# Variants of a minibinder against a putative phage DNA methyltransferase

The target was a putative DNA methyltransferase from an unclassified Caudoviricetes phage, possibly just one domain of it.

Target sequence: MGKRSDFIRRASDKYLTPFKAVAPIIPFVQHVKTFTEPCAGDGRLVRHFEHFGKRAKRFFDLTPDSLFVARGDALAETYEDVDAVFTNPPWSRPILHAMIVHFVENSKEAWLLFDADWAHTKQSKPFMKWCTDIVPIGRQIWIDETTMAGKDNAAWYRFTRESDGVTRFHEYAR

Starting minibinder, 63 residues: SAREKLEALAKEFRAILAEDDPQSPENRAKMREILRKAEEILRKEPSDDAREYIDYIRMFLAR

Computed backbone of the complex, before any changes:
């Protein structure tokens, strides 16, 4: 019966939701000083990582949602000039999988935020050899009002070509 | 237009962020001038885009 009041309170906390998405991986990225965000949208994740002292060297999107985000194609760039890629990529499986391969080939490490269920699918199997860490962030209402209400769970996935083949699934911290 | 002026300022700012030393005294002076121009645009034509852009530049200058 009381679930409607919970949704109303979560909507009023809209500004805090992207912060909650980033805080869980900060202990895992203390070594990262510089990053690129190649699917930046309106730049929200950039601002939150910079709140934690990380410097965005570049940030862009194929279809930017803000004047301060440049236009660019994540699959046309390389990322060896920064310590990490941090991004919330498109969740469409063909695009997502192409980005995982591209980031593994062209970055030191990449942290991608997308649906937690992916790790439980057979489709994830070819990519898990590069996945070193999964950090769940739970169900978040951190979307615009039109597209993502009711999306269940998200997680950060760390991919690197230097993986030893072991994936660590971390407990939900918040 | 105000939007076109803001887009040009955003391009200037991103060029500074891409440099090896974006917080040099010369680059900080450039950021302050960009901020001044963006604030003038906001005063003449208020918009959420201009306010968000100004807040972002202020965040960098506060470092």
């Amino acid at each position: 019966m009381g679930k409607r009041s919970d949704f109303i309170r979560r909507a009023s906390d809209k500004y805090l939701t992207p912060f909650k998405a980033v805080a869980p991986i900060i202990p895992f990225v203390q070594h990262v000083k510089t990053f690129t965000e190649p699917c930046a949208g309106d730049g929200r994740l950039v601002r939150h990582f910079e709140h934690f002292g990380k410097r965005a060297k570049r940030f862009f999107d194929l279809t930017p949602d803000s004047l301060f985000v440049a236009r660019g194609d994540a699959l046309a760039e390389t990322y060896e000039d920064v310590d990490a890629v941090f991004t919330n990529p498109p969740w469409s499986r063909p695009i997502l999988h192409a980005m995982i391969v591209h980031f593994v080939e062209n970055s030191k490490e990449a942290w991608l935020l997308f649906d937690a269920d992916w790790a439980h699918t057979k489709q994830s199997k070819p990519f898990m050899k590069w996945c070193t860490d999964i950090v769940p962030i739970g169900r978040q209402i951190w979307i615009d009002e039109t597209t993502m209400a009711g999306k269940d769970n998200a997680a950060w996935y760390r991919f690197t070509r230097e993986s030893d083949g072991v994936t660590r699934f971390h407990e939900y911290a918040r | 237009s105000a939007r076109e002026k803001l887009e040009a300022l955003a391009k200037e700012f991103r060029a500074i962020l891409a440099e090896d030393d974006p917080q040099s005294p010369e680059n900080r002076a450039k950021m302050r001038e960009i901020l001044r121009k963006a604030e003038e645009i906001l005063r003449k034509e208020p918009s959420d885009d201009a306010r968000e852009y100004i807040d972002y530049i202020r965040m960098f200058l506060a470092r």

The site on the target comprised a helix bearing Val46, Arg47 and Glu50, the stretch from Arg55 to the strand residue Phe59, and a loop from Ser66 to Ala70. The binder faced it mainly with helices 1 and 3. All structures and outcomes here were computed, and none was measured.

## p.Arg3Ile

Arg3, in binder helix 1, lay against target Leu67. Relative to the starting design, p.Arg3Ile was predicted to be neutral for binding and was not kept. Isoleucine made no steady contact, suggesting that the arginine's packing contributed little.

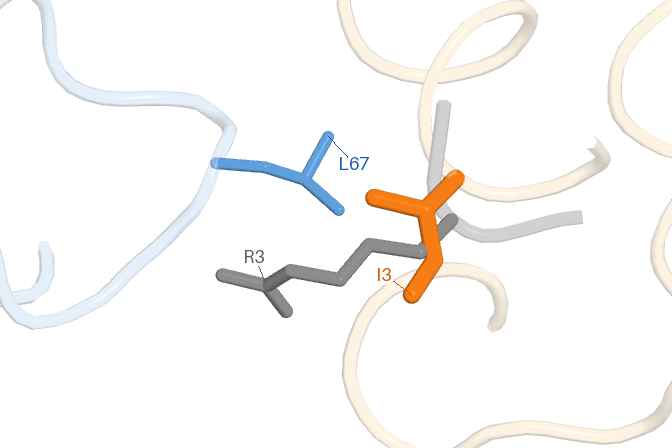
The p.Arg3Ile edit near target Leu67, with the old side chain gray, the new one orange and the target's residues blue. The close-ups each come from a single predicted structure, whose polar contacts are dashed; the description keeps to bonds found in a majority of the models.

## p.Ala10Val/p.Glu52Gln

Ala10 in helix 1 touched target Phe68, and Glu52 in helix 3 formed a salt bridge with target Arg47. The computed effect on binding was neutral, so the start remained the current lead. Val10 still met Phe68, Gln52 only grazed target Arg47 and Ser66, and binder Arg3 left target Leu67. The salt bridge seemed dispensable, unless the edits offset each other.

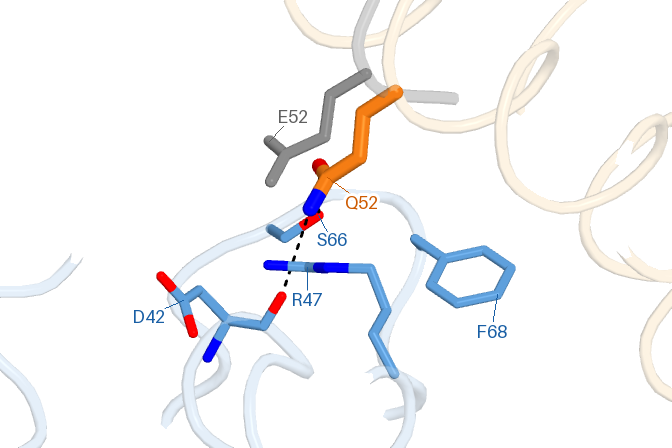
The p.Glu52Gln edit with target Asp42, Arg47, Ser66 and Phe68.

## p.Tyr53Phe/p.Met59Ser

In helix 3, Tyr53 rested on target Phe68 and Met59 on target Glu50. With these edits, predicted affinity rose, and both were carried forward. Phe53 reached target Leu67 as well as Phe68, while Ser59 had no steady partner. Binder Glu19 gained a backbone hydrogen bond to target Arg55, and binder Arg63 lost its bond to the Glu50 backbone. Removing the tyrosine hydroxyl may have suited the nonpolar loop residues, but neither edit was tested alone.

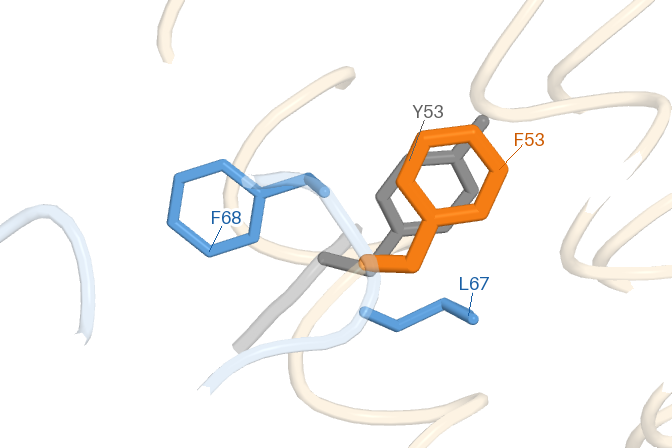
The p.Tyr53Phe edit beside target Leu67 and Phe68.

## p.Ala18Glu

Ala18, at the end of helix 1, only brushed target Lys57. The variant was modelled as strongly affinity-enhancing and became the current lead. Glu18 lay against target Lys57 and Arg58. A longer, acidic side chain plausibly suited this basic patch, although no salt bridge appeared.

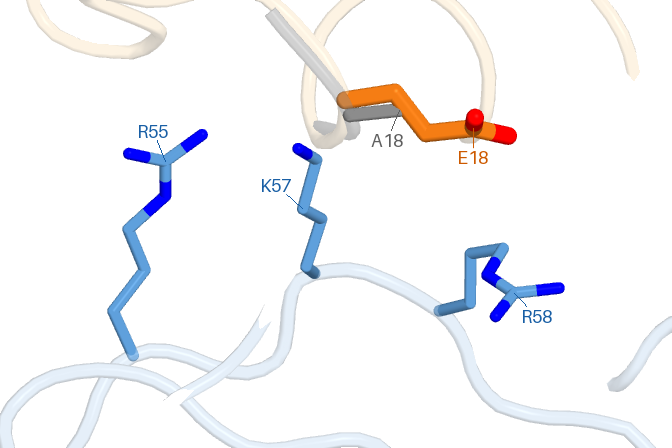
The p.Ala18Glu edit with target Arg55, Lys57 and Arg58.

## p.Arg14His

Arg14 in helix 1 contacted target Phe59 and Ala70 and hydrogen-bonded to the target backbone at Leu67 and Phe68. The predicted affinity conferred by p.Arg14His exceeded that of the current lead, and the edit was kept. His14 preserved all of these contacts except the Leu67 bond. Binder Asp49 now touched Leu67, while binder Glu18 left target Lys57. A compact ring may do much the same job with less flexibility to give up on binding.

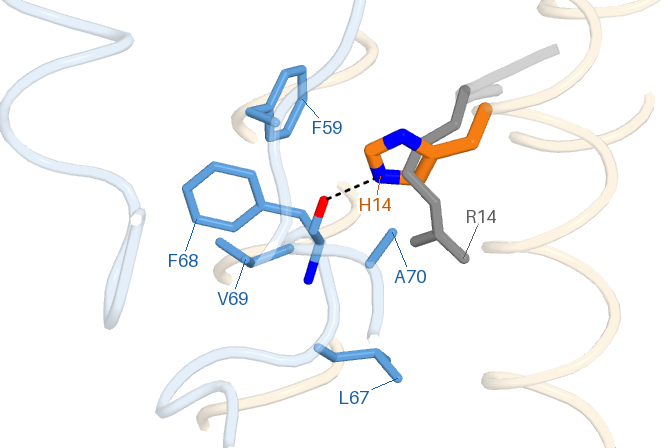
The p.Arg14His edit with target Phe59 and Leu67 through Ala70.

## p.Tyr56Ala

Tyr56 in helix 3 sat among target Arg47, Glu50, Phe59 and Phe68, hydrogen-bonding to Glu50. The alanine variant was predicted to bind far less strongly than the current lead and was dropped. Ala56 reached only Phe68, and binder Glu52 lost a hydrogen bond to target Ser66. The ring had apparently tied together the site's helix, strand and loop.

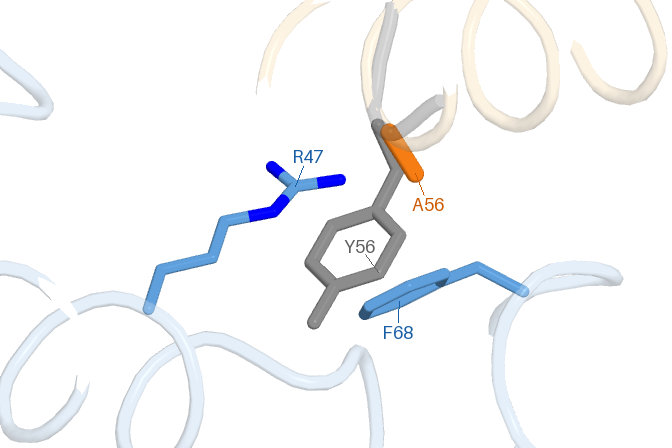
The p.Tyr56Ala edit near target Arg47 and Phe68, with the old binder laid onto the new pose.

## p.His14Arg/p.Tyr56Leu

Binder His14 touched target Phe59 and Ala70 and bonded to the Phe68 backbone, while binder Tyr56 spanned the site. Replacing both was predicted to be severely detrimental to binding, and the current lead stood. Arg14 made the same contacts as histidine, but Leu56 scarcely reached target Arg47 and Phe59. Hydrophobicity alone seemed a poor substitute for a hydrogen-bonding ring, though the arginine may have shared the cost.

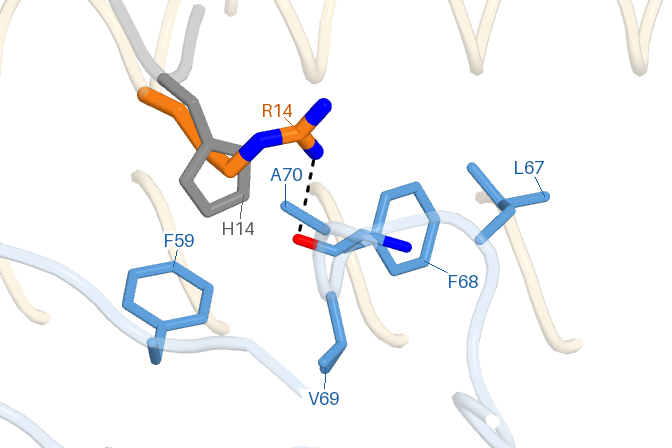
The p.His14Arg edit with target Phe59 and Leu67 through Ala70.

## p.His14Arg/p.Tyr56Trp

Arginine again replaced His14 beside the target loop, and tryptophan replaced the tyrosine bonded to target Glu50. The modelled effect on binding was neutral, and neither edit was kept. Arg14 retained the histidine's contacts. Trp56 lay against target Val46, Arg47, Phe59 and Phe68 and still bonded to Glu50. With Arg14 present in both variants, tryptophan fared much better than leucine, pointing to a preference for a large aromatic hydrogen-bond donor.

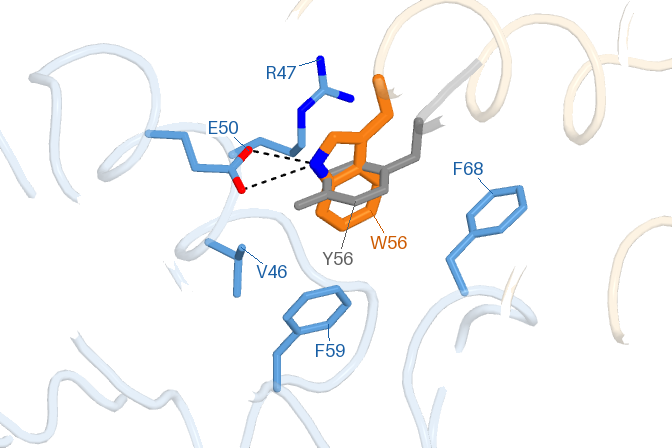
The p.Tyr56Trp edit among target Val46, Arg47, Glu50, Phe59 and Phe68.

## p.His14Arg/p.Asp49Glu

Binder His14 rested on target Phe59 and Ala70, and Asp49 in helix 3 on target Leu67. With these edits, predicted affinity fell, and the pair was set aside. Arg14 kept Ala70 and the bond to the target Phe68 backbone but missed Phe59, while Glu49 hardly touched Leu67. Undoing the earlier histidine gain could explain the loss, so the glutamate's share remained uncertain.

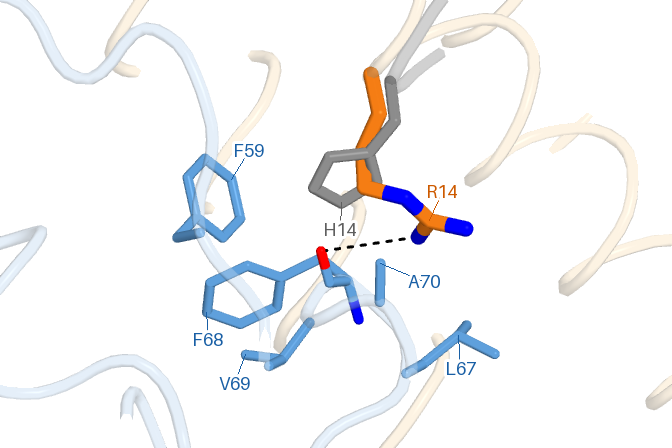
The p.His14Arg edit near target Phe59, Leu67, Phe68, Val69 and Ala70.

## p.Glu18Asp

Binder Glu18 lay against target Arg58. The aspartate variant was computed to be affinity-preserving and was not adopted. Asp18 kept Arg58 and added a salt bridge and a backbone hydrogen bond to target Lys57. It also came close to target Asp81, where repulsion may have cancelled the benefit.

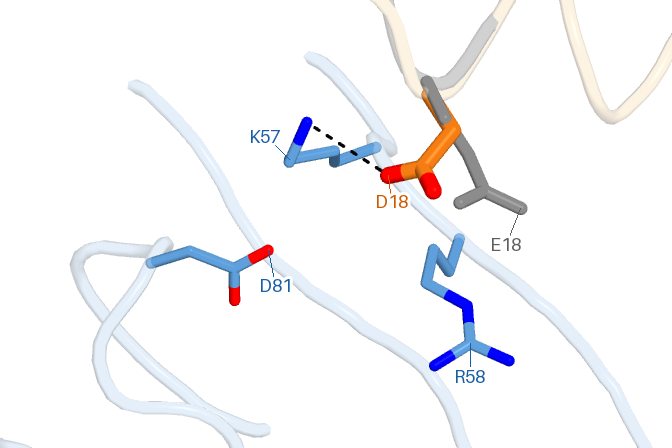
The p.Glu18Asp edit with target Lys57, Arg58 and Asp81.

## p.Arg63Tyr

The binder's terminal Arg63 formed a salt bridge with target Glu50. The predicted affinity with tyrosine trailed that of the current lead, so arginine stayed. Tyr63 found no steady contact, and binder Glu19 lost its bond to target Arg55. Removing a positive charge near Glu50 was a likely cause.

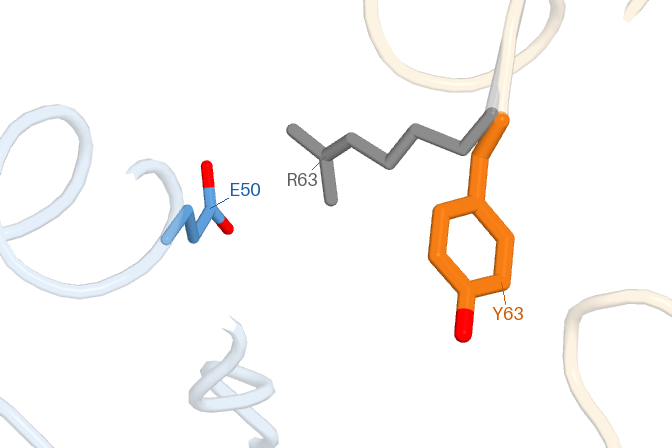
The p.Arg63Tyr edit near target Glu50.

## p.Leu17Trp

Leu17 in helix 1 leaned on target Phe59 and bonded through its backbone to target Arg55. The tryptophan variant was expected to bind less strongly than the current lead and was discarded. Trp17 still met Phe59 but bonded instead to the target Lys57 backbone. Binder His14 lost its hold on target Phe59 and Phe68, gaining a bond to the Leu67 backbone, and binder Glu18 left target Arg58. The bulky ring probably displaced its neighbours.

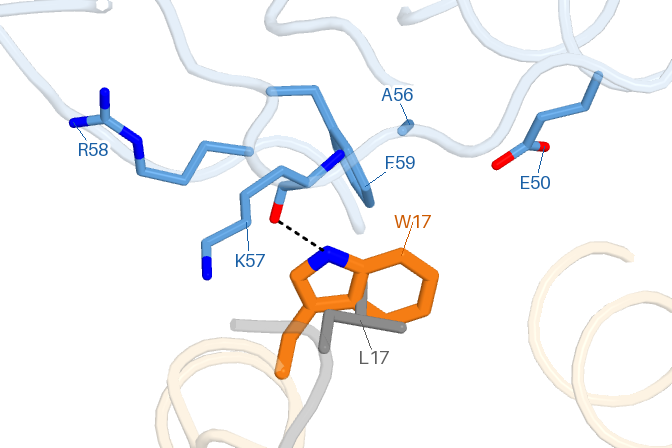
The p.Leu17Trp edit with target Glu50 and Ala56 through Phe59.

## p.Glu18Ala/p.Phe60His

Binder Glu18 touched target Arg58, whereas Phe60 in helix 3 had no steady contact. The pair was predicted to be beneficial for binding and became the current lead. Ala18 merely brushed target Lys57, but His60 hydrogen-bonded to target Glu50. Binder Asp55 gained a salt bridge to target Arg47, and binder Glu7 met target Leu67. Since glutamate had earlier beaten alanine at position 18, histidine was a plausible source of the gain, but no variant isolated it.

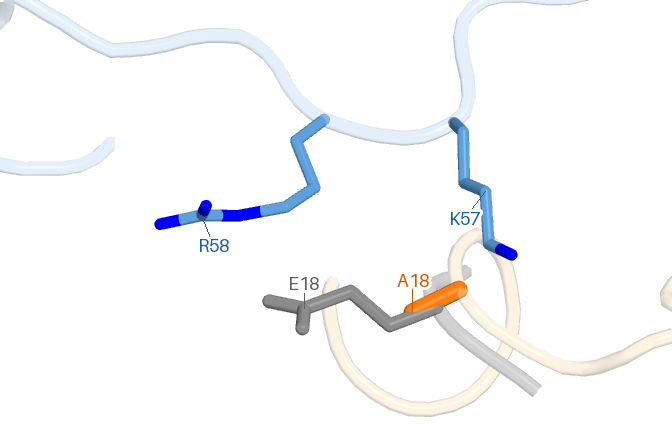
The p.Glu18Ala edit beside target Lys57 and Arg58.

## p.Phe53Trp/p.Asp55Gln

In helix 3, Phe53 covered target Leu67 and Phe68, and Asp55 paired with target Arg47. The computed effect on binding was negative, and neither edit was kept. Trp53 retained both partners, Gln55 had no steady one, and binder Glu52 lost target Ser66 and Phe68, although binder Asp49 picked up Ser66. Crowding by the larger ring, loss of the charge, or both could have been responsible.

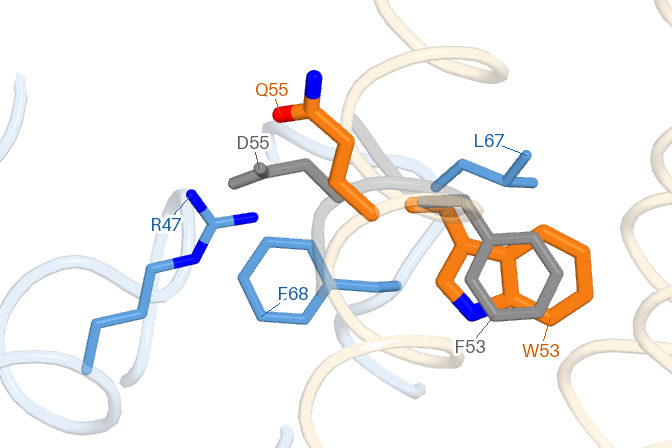
The p.Phe53Trp/p.Asp55Gln edits with target Arg47, Leu67 and Phe68.

## p.Asp55Ser

Binder Asp55, salt-bridged to target Arg47, was next changed alone. With serine, predicted affinity stayed about where it was, and aspartate was retained. Ser55 hydrogen-bonded to Arg47 through both side chain and backbone, which apparently compensated for the lost charge.

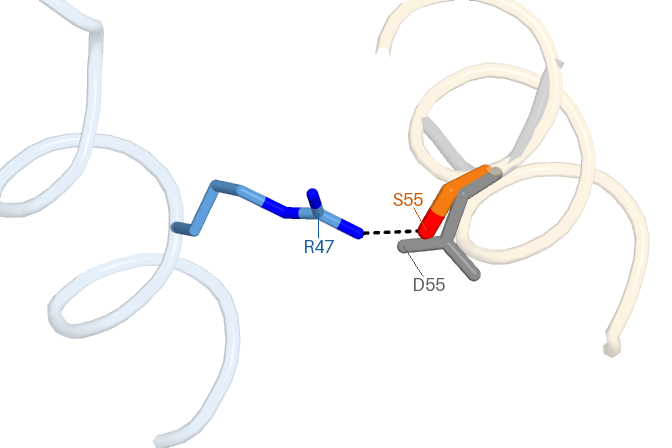
The p.Asp55Ser edit beside target Arg47.

## p.Glu7Lys

Glu7 in helix 1 lay against target Leu67. The lysine variant was modelled as affinity-preserving, leaving the current lead unchanged. Lys7 also touched Leu67, although binder Phe53 no longer did. The contact at position 7 probably relied on side-chain carbons more than charge.

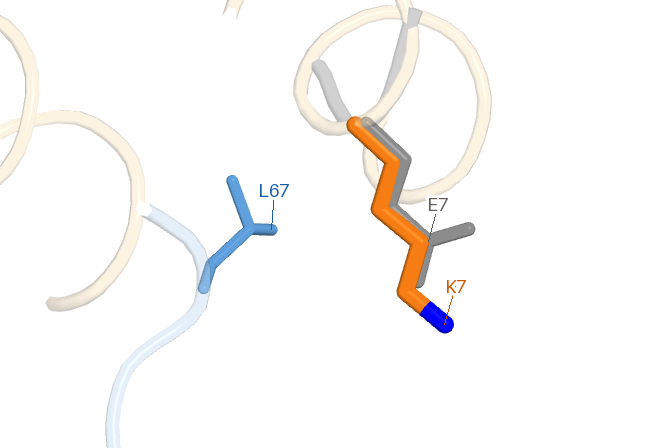
The p.Glu7Lys edit beside target Leu67.

## The resulting design

The best design overall was p.Arg14His/p.Tyr53Phe/p.Met59Ser/p.Phe60His relative to the start. It was predicted to bind far better, with a confidently modelled interface.

Final sequence: SAREKLEALAKEFHAILAEDDPQSPENRAKMREILRKAEEILRKEPSDDAREFIDYIRSHLAR

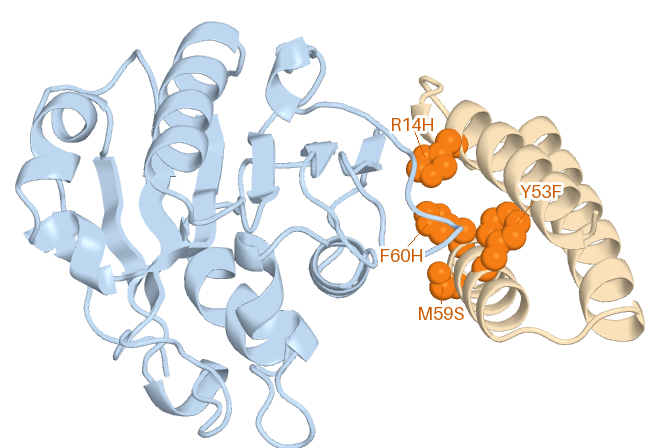
The final complex, with the target pale blue, the binder pale orange and side chains that differ from the start as orange spheres.

## What the predictions favored

The clearest preference was for a large aromatic hydrogen-bond donor at binder position 56, reaching target Arg47, Glu50, Phe59 and Phe68. Tyrosine and tryptophan both served, while variants carrying alanine or leucine fared far worse. Around the target's nonpolar Phe59, Leu67 and Phe68, the predictions favored a binder with His14, Leu17 and Phe53. Extra bulk was disfavored at 17 and possibly at 53.

Near target Glu50, they favored polar or basic binder residues: Arg63 over tyrosine, although its salt bridge was absent from the final model, and probably His60. Binder position 55 could meet target Arg47 with aspartate or serine. An acid at binder position 18 helped greatly in one background, yet the best design did without it, and it was never tried alongside His60. Binder positions 3 and 7 tolerated the edits tried and appeared to carry less of the interface.